# Substitutions in a minibinder against an Rrf2 family regulator

The starting design was an 81-residue minibinder that laid two helices against an Rrf2 family transcriptional regulator from Candidatus Egerieicola. All structures and outcomes here are computed predictions, unverified by experiment.

Starting binder: GGHEERRERRRQEALERARRIARRFRRYFRKNSRGMSAAQKRALRASIQESFRFVQRNAIREYGVYLEDIDRIFDEAMDAQ

Target, possibly one domain of the full protein: MYITLEADYAVRILLYLYEQGKRCDAKTISEDTEVTLRFALKILRKLAAAGLVQSFKGFKGGYEVACPANQTTLYDVIQTIEGNCHISRCLDNEVGCNAGREATCRMRREFARITKILEQELKQVTFQKMLEGECPCAAAANA

The two are predicted to dock like this:
Amino acid sequence: MYITLEADYAVRILLYLYEQGKRCDAKTISEDTEVTLRFALKILRKLAAAGLVQSFKGFKGGYEVACPANQTTLYDVIQTIEGNCHISRCLDNEVGCNAGREATCRMRREFARITKILEQELKQVTFQKMLEGECPCAAAANA
Amino acid sequence: GGHEERRERRRQEALERARRIARRFRRYFRKNSRGMSAAQKRALRASIQESFRFVQRNAIREYGVYLEDIDRIFDEAMDAQ
């Protein structure tokens, strides 16, 4: 089970913007995060529509963060990109249990419970928390 | 001289950026504090201020902006009508 590539890239882009603390154009964001320009623009539009970033038009345009880093979480980004945090497609089905589908109902119950736990954990990870402290890559290199 | 003028211009640009970001944090606060008690609003404001200082850390470290300027900018934005 894993988040989508689009959600992964959205977290990467927002982390980058919080690291920079200034307006960054889409080309620079694309290059520095290693996300294609087309894909980065798609993601930035979604983040802007959700109010997580502010967009600026024109030659000196770009994107800046719009929300406090300690109030913006992995959950917020995943909800923005995916619309949900379901770990299984069976939770996306709005059809309830019916005769002959008891196993699916029991499976859905357990996945819903686990999804709630996942949501709680994602809500605890703020962008500020992720940016505090030494980079894990630098720590590994020093070991 | 020219070096001091360039450094002062960069500092002023960082201050204006800080003001712009503070206004966005005010918008966040107003949206997310609806229905909160006065005590809850004070707690949320303090938390947002801590995050504002964090986001502005490069302005302080690299552009000669003082923490007092950052706090003043935040308070001015949050106290605006």
């Amino acid at each position: 089970m894993y988040i989508t590539l689009e959600a992964d890239y959205a977290v990467r882009i927002l982390l980058y913007l919080y690291e920079q603390g200034k307006r960054c154009d889409a080309k620079t964001i694309s290059e520095d995060t290693e996300v294609t320009l087309r894909f980065a623009l798609k993601i930035l539009r979604k983040l802007a529509a959700a109010g997580l970033v502010q967009s600026f038009k024109g030659f000196k345009g770009g994107y800046e963060v719009a929300c406090p880093a300690n109030q913006t979480t992995l959950y917020d980004v995943i909800q923005t990109i995916e619309g949900n945090c379901h770990i299984s497609r069976c939770l996306d089905n709005e059809v309830g249990c019916n005769a002959g589908r008891e196993a699916t109902c029991r499976m859905r119950r357990e996945f819903a419970r686990i999804t709630k736990i996942l949501e709680q954990e994602l809500k605890q990870v703020t962008f500020q928390k992720m940016l505090e402290g030494e980079c894990p890559c630098a720590a590994a290199a020093n070991a | 001289g020219g070096h001091e003028e360039r450094r002062e211009r960069r500092r002023q640009e960082a201050l204006e950026r800080a003001r712009r970001i503070a206004r966005r944090f005010r918008r966040y606060f107003r949206k997310n504090s609806r229905g909160m008690s006065a005590a809850q609003k004070r707690a949320l404001r303090a938390s947002i201020q801590e995050s504002f200082r964090f986001v502005q850390r490069n302005a302080i470290r690299e552009y000669g902006v003082y923490l007092e300027d950052i706090d003043r900018i935040f308070d001015e934005a949050m106290d605006a009508q």

On the binder's first helix, Arg20 and Arg24 formed salt bridges with target Glu64, while Phe25 and Tyr28 lay against the target loop running from Ala66 to Gln71. The second helix met that loop through Ser47, Ile48 and Ser51. Further along it, Phe54 rested on target Gln128 and Leu131, and Val55 on target Tyr18.

Each mutant was made from, and compared with, the best binder so far, called the parent sequence.

## Phenylalanine 54 to glutamine

Changing phenylalanine 54 to glutamine likely disfavored complex formation strongly. The ring had covered target Gln128 and Leu131, and the mutant could not be placed with confidence. A flexible polar amide was probably a poor replacement for a broad nonpolar face.

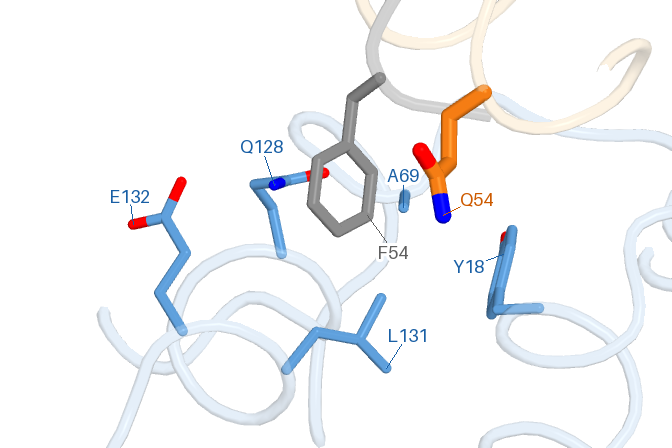
Phenylalanine 54 (gray) to glutamine (orange), with target residues including Gln128, Leu131 and Glu132 in blue. The close-ups each come from a single predicted structure, whose polar contacts are dashed; the text follows the consensus of the predictions, so the two can differ.

## Arginine 24 to asparagine

Introduced into the first helix, arginine 24 to asparagine gave a greatly improved predicted affinity. Arginine had paired with target Glu64 and touched target Gln54 and Ala66. Asparagine kept the Ala66 contact and hydrogen-bonded to Glu64 and the backbone of target Val65. Elsewhere, binder Phe54 reached target Glu132 and binder Gln56 bonded to the backbone of target Gly21, although binder Arg20 lost its salt bridge.

A short amide apparently suited this target strand better than a long, mobile charged chain. This mutant became the parent sequence.

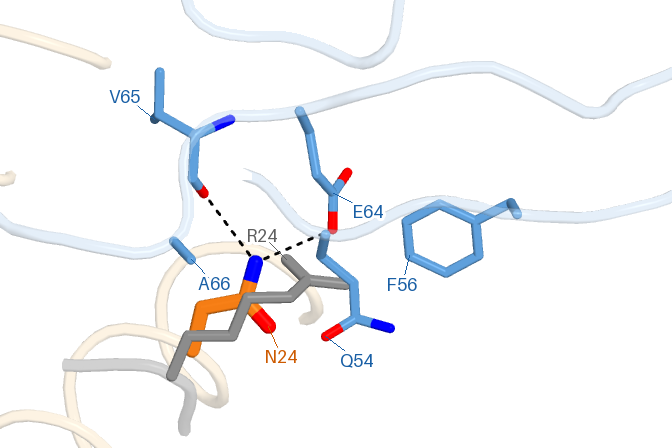
Arginine 24 to asparagine, with target Gln54, Glu64, Val65 and Ala66.

## Arginine 17 to asparagine

Modelled binding under arginine 17 to asparagine was impaired. This first-helix position stayed against target Lys22 and added a hydrogen bond to the backbone of target Gly21. Binder Arg20 regained its salt bridge, and binder Asn58 and Arg61 picked up contacts. However, binder Ser51 lost its bond to target Gln128, and binder Phe54 left target Leu131 and Glu132. Those losses may have outweighed the gains.

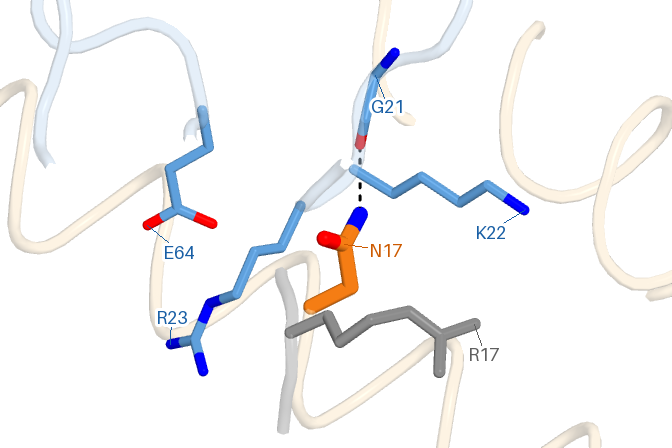
Arginine 17 to asparagine, with target Gly21, Lys22, Arg23 and Glu64.

## Isoleucine 21 to asparagine

Isoleucine 21 to asparagine was predicted to weaken binding severely. From the first helix, isoleucine had nestled against target Gly21 and Val65, and without it no reliable binding mode emerged. Burying an amide is costly unless it finds hydrogen-bond partners, which may have been the problem here.

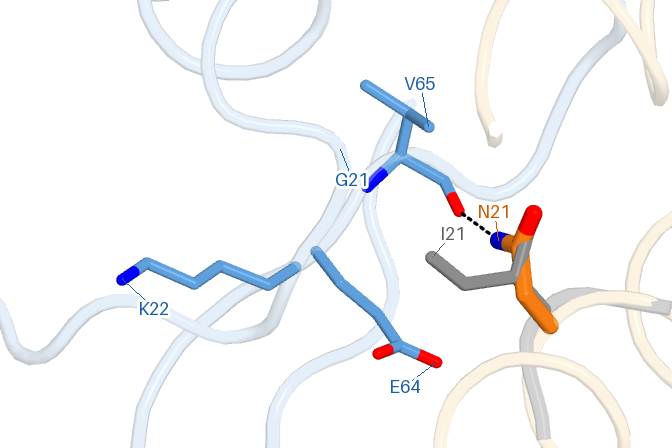
Isoleucine 21 to asparagine, with target Gly21, Lys22, Glu64 and Val65.

## Glutamate 50 to glutamine

With glutamate 50 changed to glutamine, the binder was predicted to engage the target far less readily. This second-helix glutamate had only grazed target Asn70 and Gln128, yet the mutant's placement became uncertain. The charge may have mattered, but such light contacts did not explain the loss.

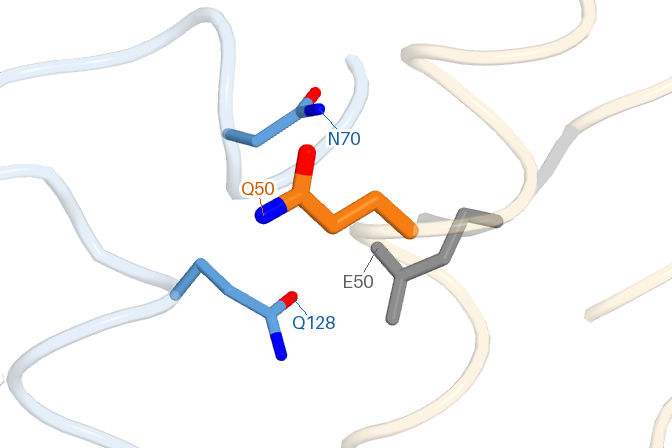
Glutamate 50 to glutamine, with target Asn70 and Gln128.

## Valine 55 to alanine

Next came valine 55 to alanine, which diminished computed binding. Valine had touched target Tyr18 and Gly21, whereas alanine held no lasting contact. Binder Gln56 and Asn58 lost their bonds to the target backbone, and binder Phe25 left target Ala66, suggesting that valine's bulk helped seat the wider interface.

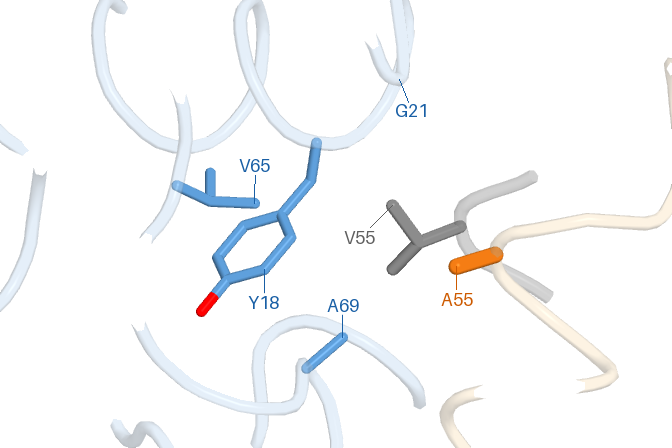
Valine 55 to alanine, with target Tyr18, Gly21, Val65 and Ala69.

## Arginine 17 to alanine

Arginine 17 to alanine likely disfavored complex formation by a wide margin. Arginine had lain against target Lys22, while alanine only brushed it and target Gly21. Despite added contacts from binder Arg20 and Asn58, binder Phe54, Val55 and Gln56 parted from target Gln128, Tyr18 and Gly21, respectively. A methyl group was perhaps too small to support this end of the interface.

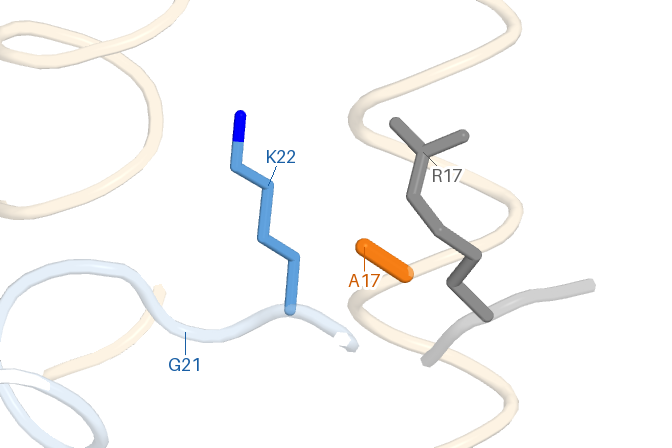
Arginine 17 to alanine, with target Gly21 and Lys22.

## Serine 51 to threonine

Predicted binding under serine 51 to threonine was badly impaired. Like serine, threonine sat against target Pro68 and Asn70 and hydrogen-bonded to target Gln128 and the backbone of Ala69 and Asn70. The visible loss was between binder Val55 and target Tyr18. The extra methyl may have crowded a tight site, though the local contacts did not show it.

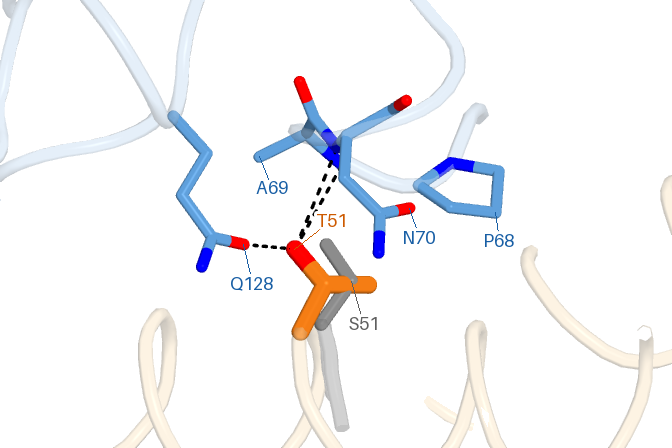
Serine 51 to threonine, with target Pro68, Ala69, Asn70 and Gln128.

## Tyrosine 63 to aspartate

Introduced into a binder loop, tyrosine 63 to aspartate improved the predicted affinity. Tyrosine had scarcely reached target Lys22, and aspartate made no persistent contact, so direct interactions did not account for the gain. Longer-range attraction to the lysine was one possibility. Asp63 joined Asn24 in the parent sequence.

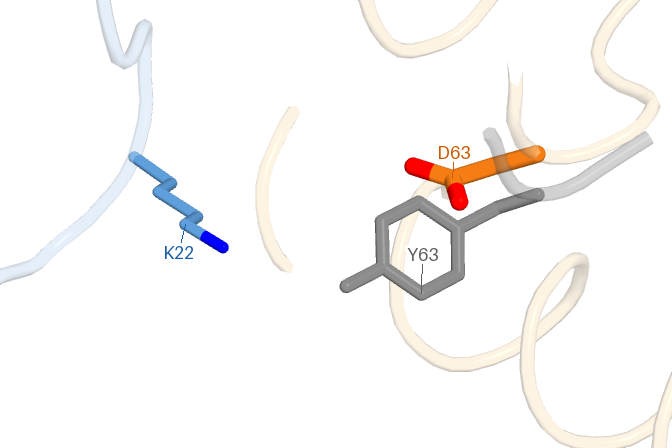
Tyrosine 63 to aspartate, with target Lys22.

## Glutamine 56 to tyrosine

Glutamine 56 to tyrosine was predicted to weaken binding. Both residues bonded from the second helix to the backbone of target Gly21, but in the mutant, binder Val55 left target Tyr18 and binder Asn58 lost its bond to target Glu19. Accommodating the rigid ring may have disturbed these neighbors.

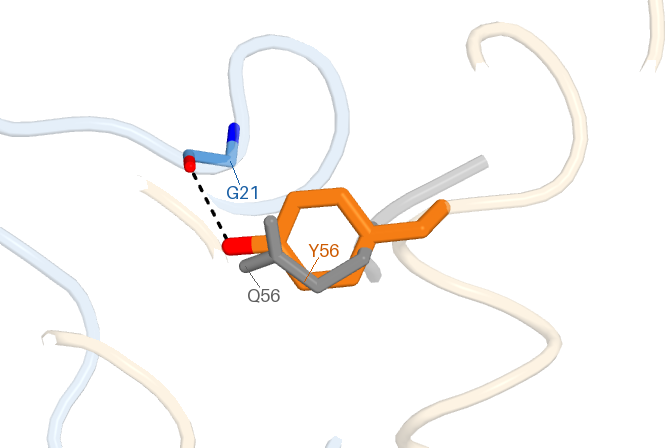
Glutamine 56 to tyrosine, with target Gly21.

## Valine 55 to alanine, alongside Asp63

With valine 55 changed to alanine in the updated parent sequence, the modelled binder bound less readily. Contact with target Tyr18 and Gly21 vanished again. Binder Asn24 traded its bonds to target Glu64 and Val65 for a bond to target Gln54, and binder Phe25 left target Ala66. Trimming the second helix thus seemed to unsettle the first.

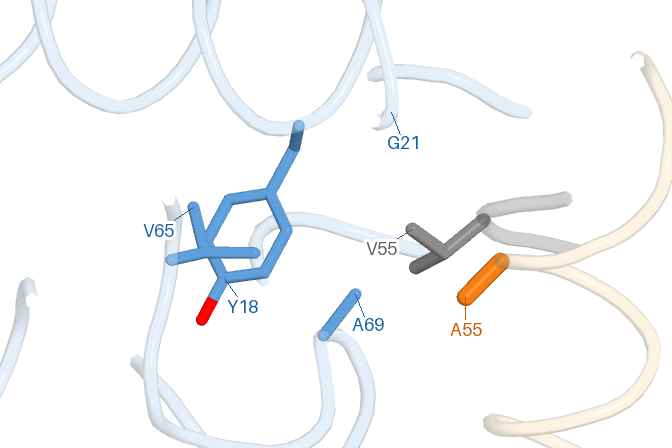
Valine 55 to alanine, with target Tyr18, Gly21, Val65 and Ala69.

## Phenylalanine 25 to methionine

Here the substitution was phenylalanine 25 to methionine, and computed binding was sharply diminished. The ring had spanned target Ala66, Cys67 and Pro68, while methionine reached only Pro68. Since both side chains are hydrophobic, the ring's flat breadth was probably what suited this loop.

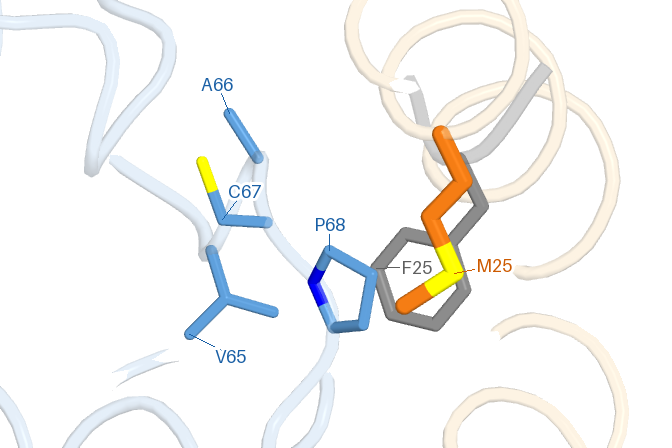
Phenylalanine 25 to methionine, with target Val65, Ala66, Cys67 and Pro68.

## Phenylalanine 54 to tyrosine

Phenylalanine 54 to tyrosine likely disfavored complex formation. Tyrosine stayed on target Gln128 and Leu131 and added a hydrogen bond to the Leu131 backbone, but lost target Glu132. Keeping the ring presumably limited the damage, while the new bond may not have repaid the cost of stripping water from the hydroxyl.

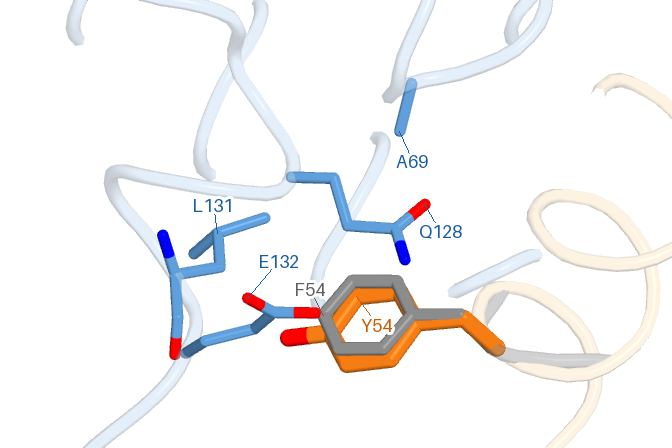
Phenylalanine 54 to tyrosine, with target Gln128, Leu131 and Glu132.

## Glutamate 50 to leucine

Introduced into the binder, glutamate 50 to leucine severely compromised the predicted affinity. In this parent sequence, glutamate hydrogen-bonded to target Asn70 and Gln128, despite the like charge of target Glu132 nearby. Leucine can make neither side-chain bond, and the mutant had no dependable placement. Because glutamine had also fared badly, the carboxylate itself seemed important.

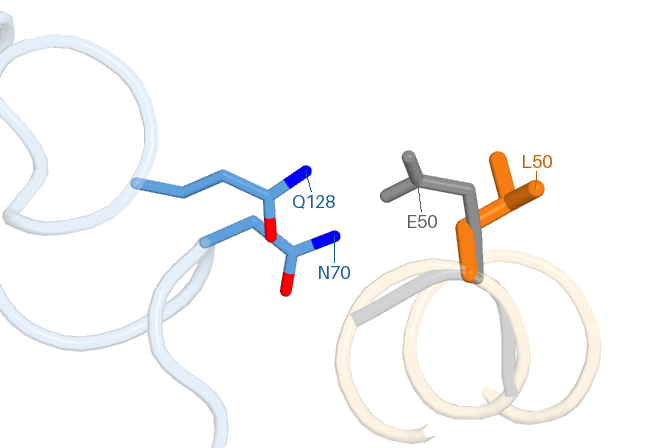
Glutamate 50 to leucine, overlaid on the earlier design's pose, with target Asn70 and Gln128.

## Asparagine 58 to glycine

Modelled binding under asparagine 58 to glycine was roughly preserved. Asparagine had bonded from the second helix to the backbone of target Glu19, and glycine made no stable contact. That bond apparently contributed little, perhaps because water could replace it. The parent sequence kept Asn58.

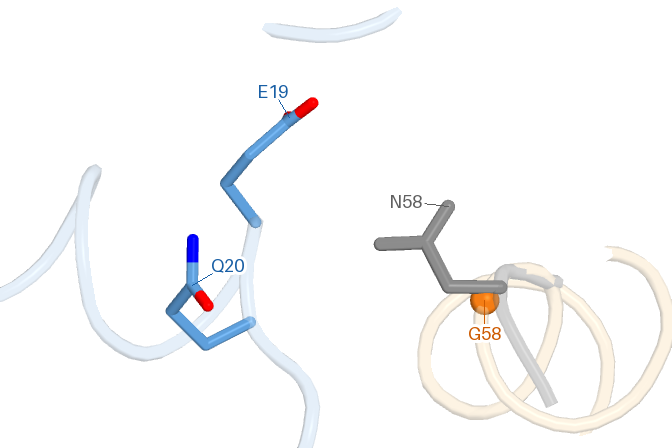
Asparagine 58 to glycine, with target Glu19 and Gln20.

## Arginine 17 to asparagine, alongside Asp63

In this background, arginine 17 to asparagine was expected to improve binding. Asparagine retained the contact with target Lys22, binder Ile21 gained contact with target Val65, and the earlier losses at binder Ser51 and Phe54 did not recur.

Only Asp63 distinguished this mutant from the earlier Asn17 one, so the effect may have depended on context, although the contacts did not reveal how. Asn17 was carried into the parent sequence.

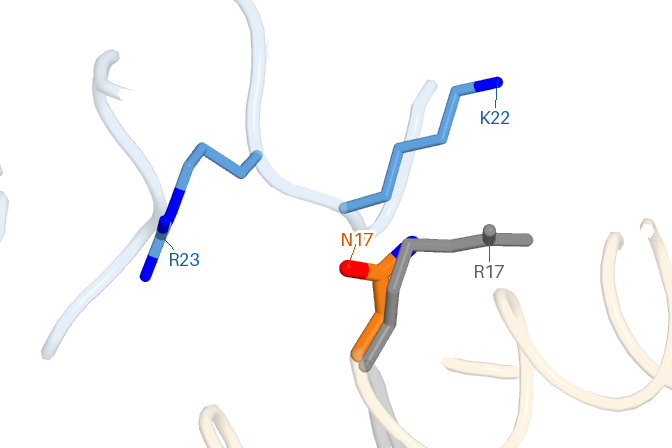
Arginine 17 to asparagine, with target Lys22 and Arg23.

## Serine 51 to threonine, alongside Asn17 and Asp63

Carrying serine 51 to threonine, the binder was predicted to bind far less readily. Threonine kept most of serine's contacts but lost the bond to the backbone of target Ala69. The binder shifted, and its Val55 again left target Tyr18, consistent with there being little room for a branched side chain at position 51.

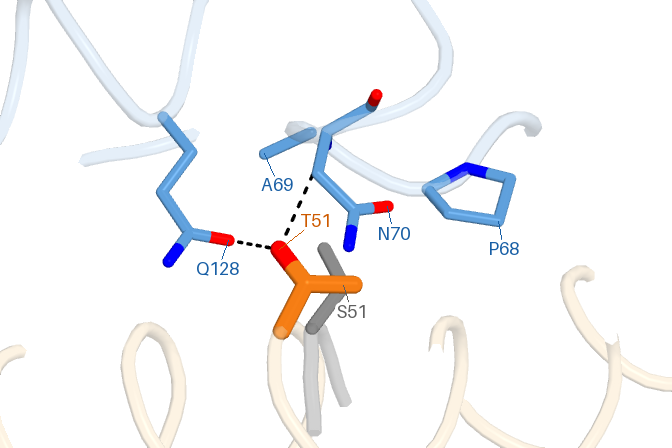
Serine 51 to threonine, with target Pro68, Ala69, Asn70 and Gln128.

## Arginine 57 to lysine

Next was arginine 57 to lysine, which left computed binding essentially unaffected. Arginine had formed a salt bridge from the second helix to target Glu19, whereas lysine only skimmed target Tyr18 and Glu19. The bridge seemed dispensable, at least with the positive charge retained. The parent sequence kept Arg57.

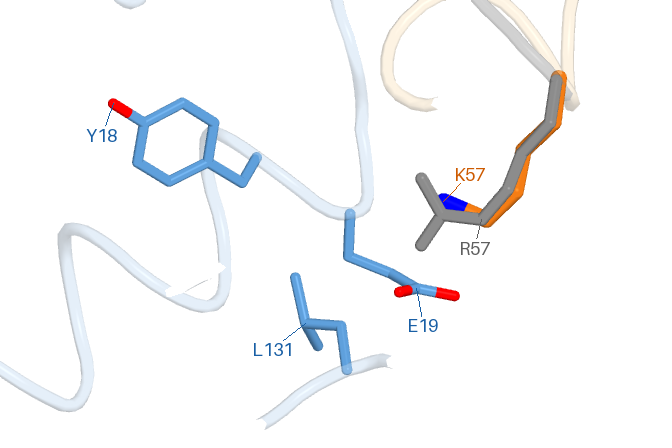
Arginine 57 to lysine, with target Tyr18, Glu19 and Leu131.

## Phenylalanine 54 to asparagine

Phenylalanine 54 to asparagine likely disfavored complex formation heavily. Where the ring had covered target Gln128, Leu131 and Glu132, asparagine hardly reached Gln128 and Leu131. Binder Val55 gained target Gly21, but binder Ser51 lost its bonds to target Gln128 and the Asn70 backbone. The ring may therefore have helped hold those bonds in place as well.

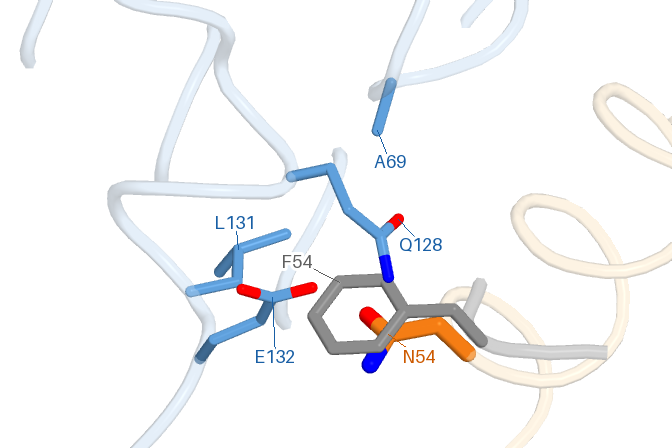
Phenylalanine 54 to asparagine, with target Gln128, Leu131 and Glu132.

## The resulting design and what this target wants

The best design combined arginine 24 to asparagine, tyrosine 63 to aspartate and arginine 17 to asparagine. Its predicted binding was far better than that of the start, and its interface was modelled with confidence.

Final binder: GGHEERRERRRQEALENARRIARNFRRYFRKNSRGMSAAQKRALRASIQESFRFVQRNAIREDGVYLEDIDRIFDEAMDAQ

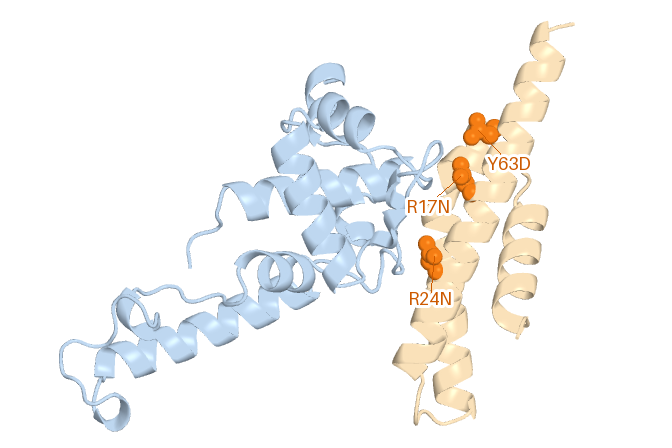
The final complex, with the target in pale blue, the binder in pale orange and side chains that differ from the start as orange spheres.

The predictions favored nonpolar binder side chains of the appropriate shape: Phe25 across target Ala66 to Pro68, Phe54 over target Gln128 and Leu131, Ile21 against target Gly21 and Val65, and Val55 on target Tyr18. Among the binder's polar residues, they favored a short amide at 24 for target Glu64 and the Val65 backbone, a small hydroxyl at 51 for the target loop's backbone, and a carboxylate at 50 near target Asn70 and Gln128. Binder Asp63 helped without a lasting contact, and Asn17 helped only once Asp63 was present. Binder positions 57 and 58 tolerated lysine and glycine, respectively.

On the same evidence, the binder substitutions to avoid were amides at 21 or 54, alanine at 17 or 55, methionine at 25, threonine at 51, tyrosine at 54 or 56, and loss of the charge at 50. An extra hydrogen bond or salt bridge did not improve predicted binding when it came at the expense of the contacts made by binder Phe54.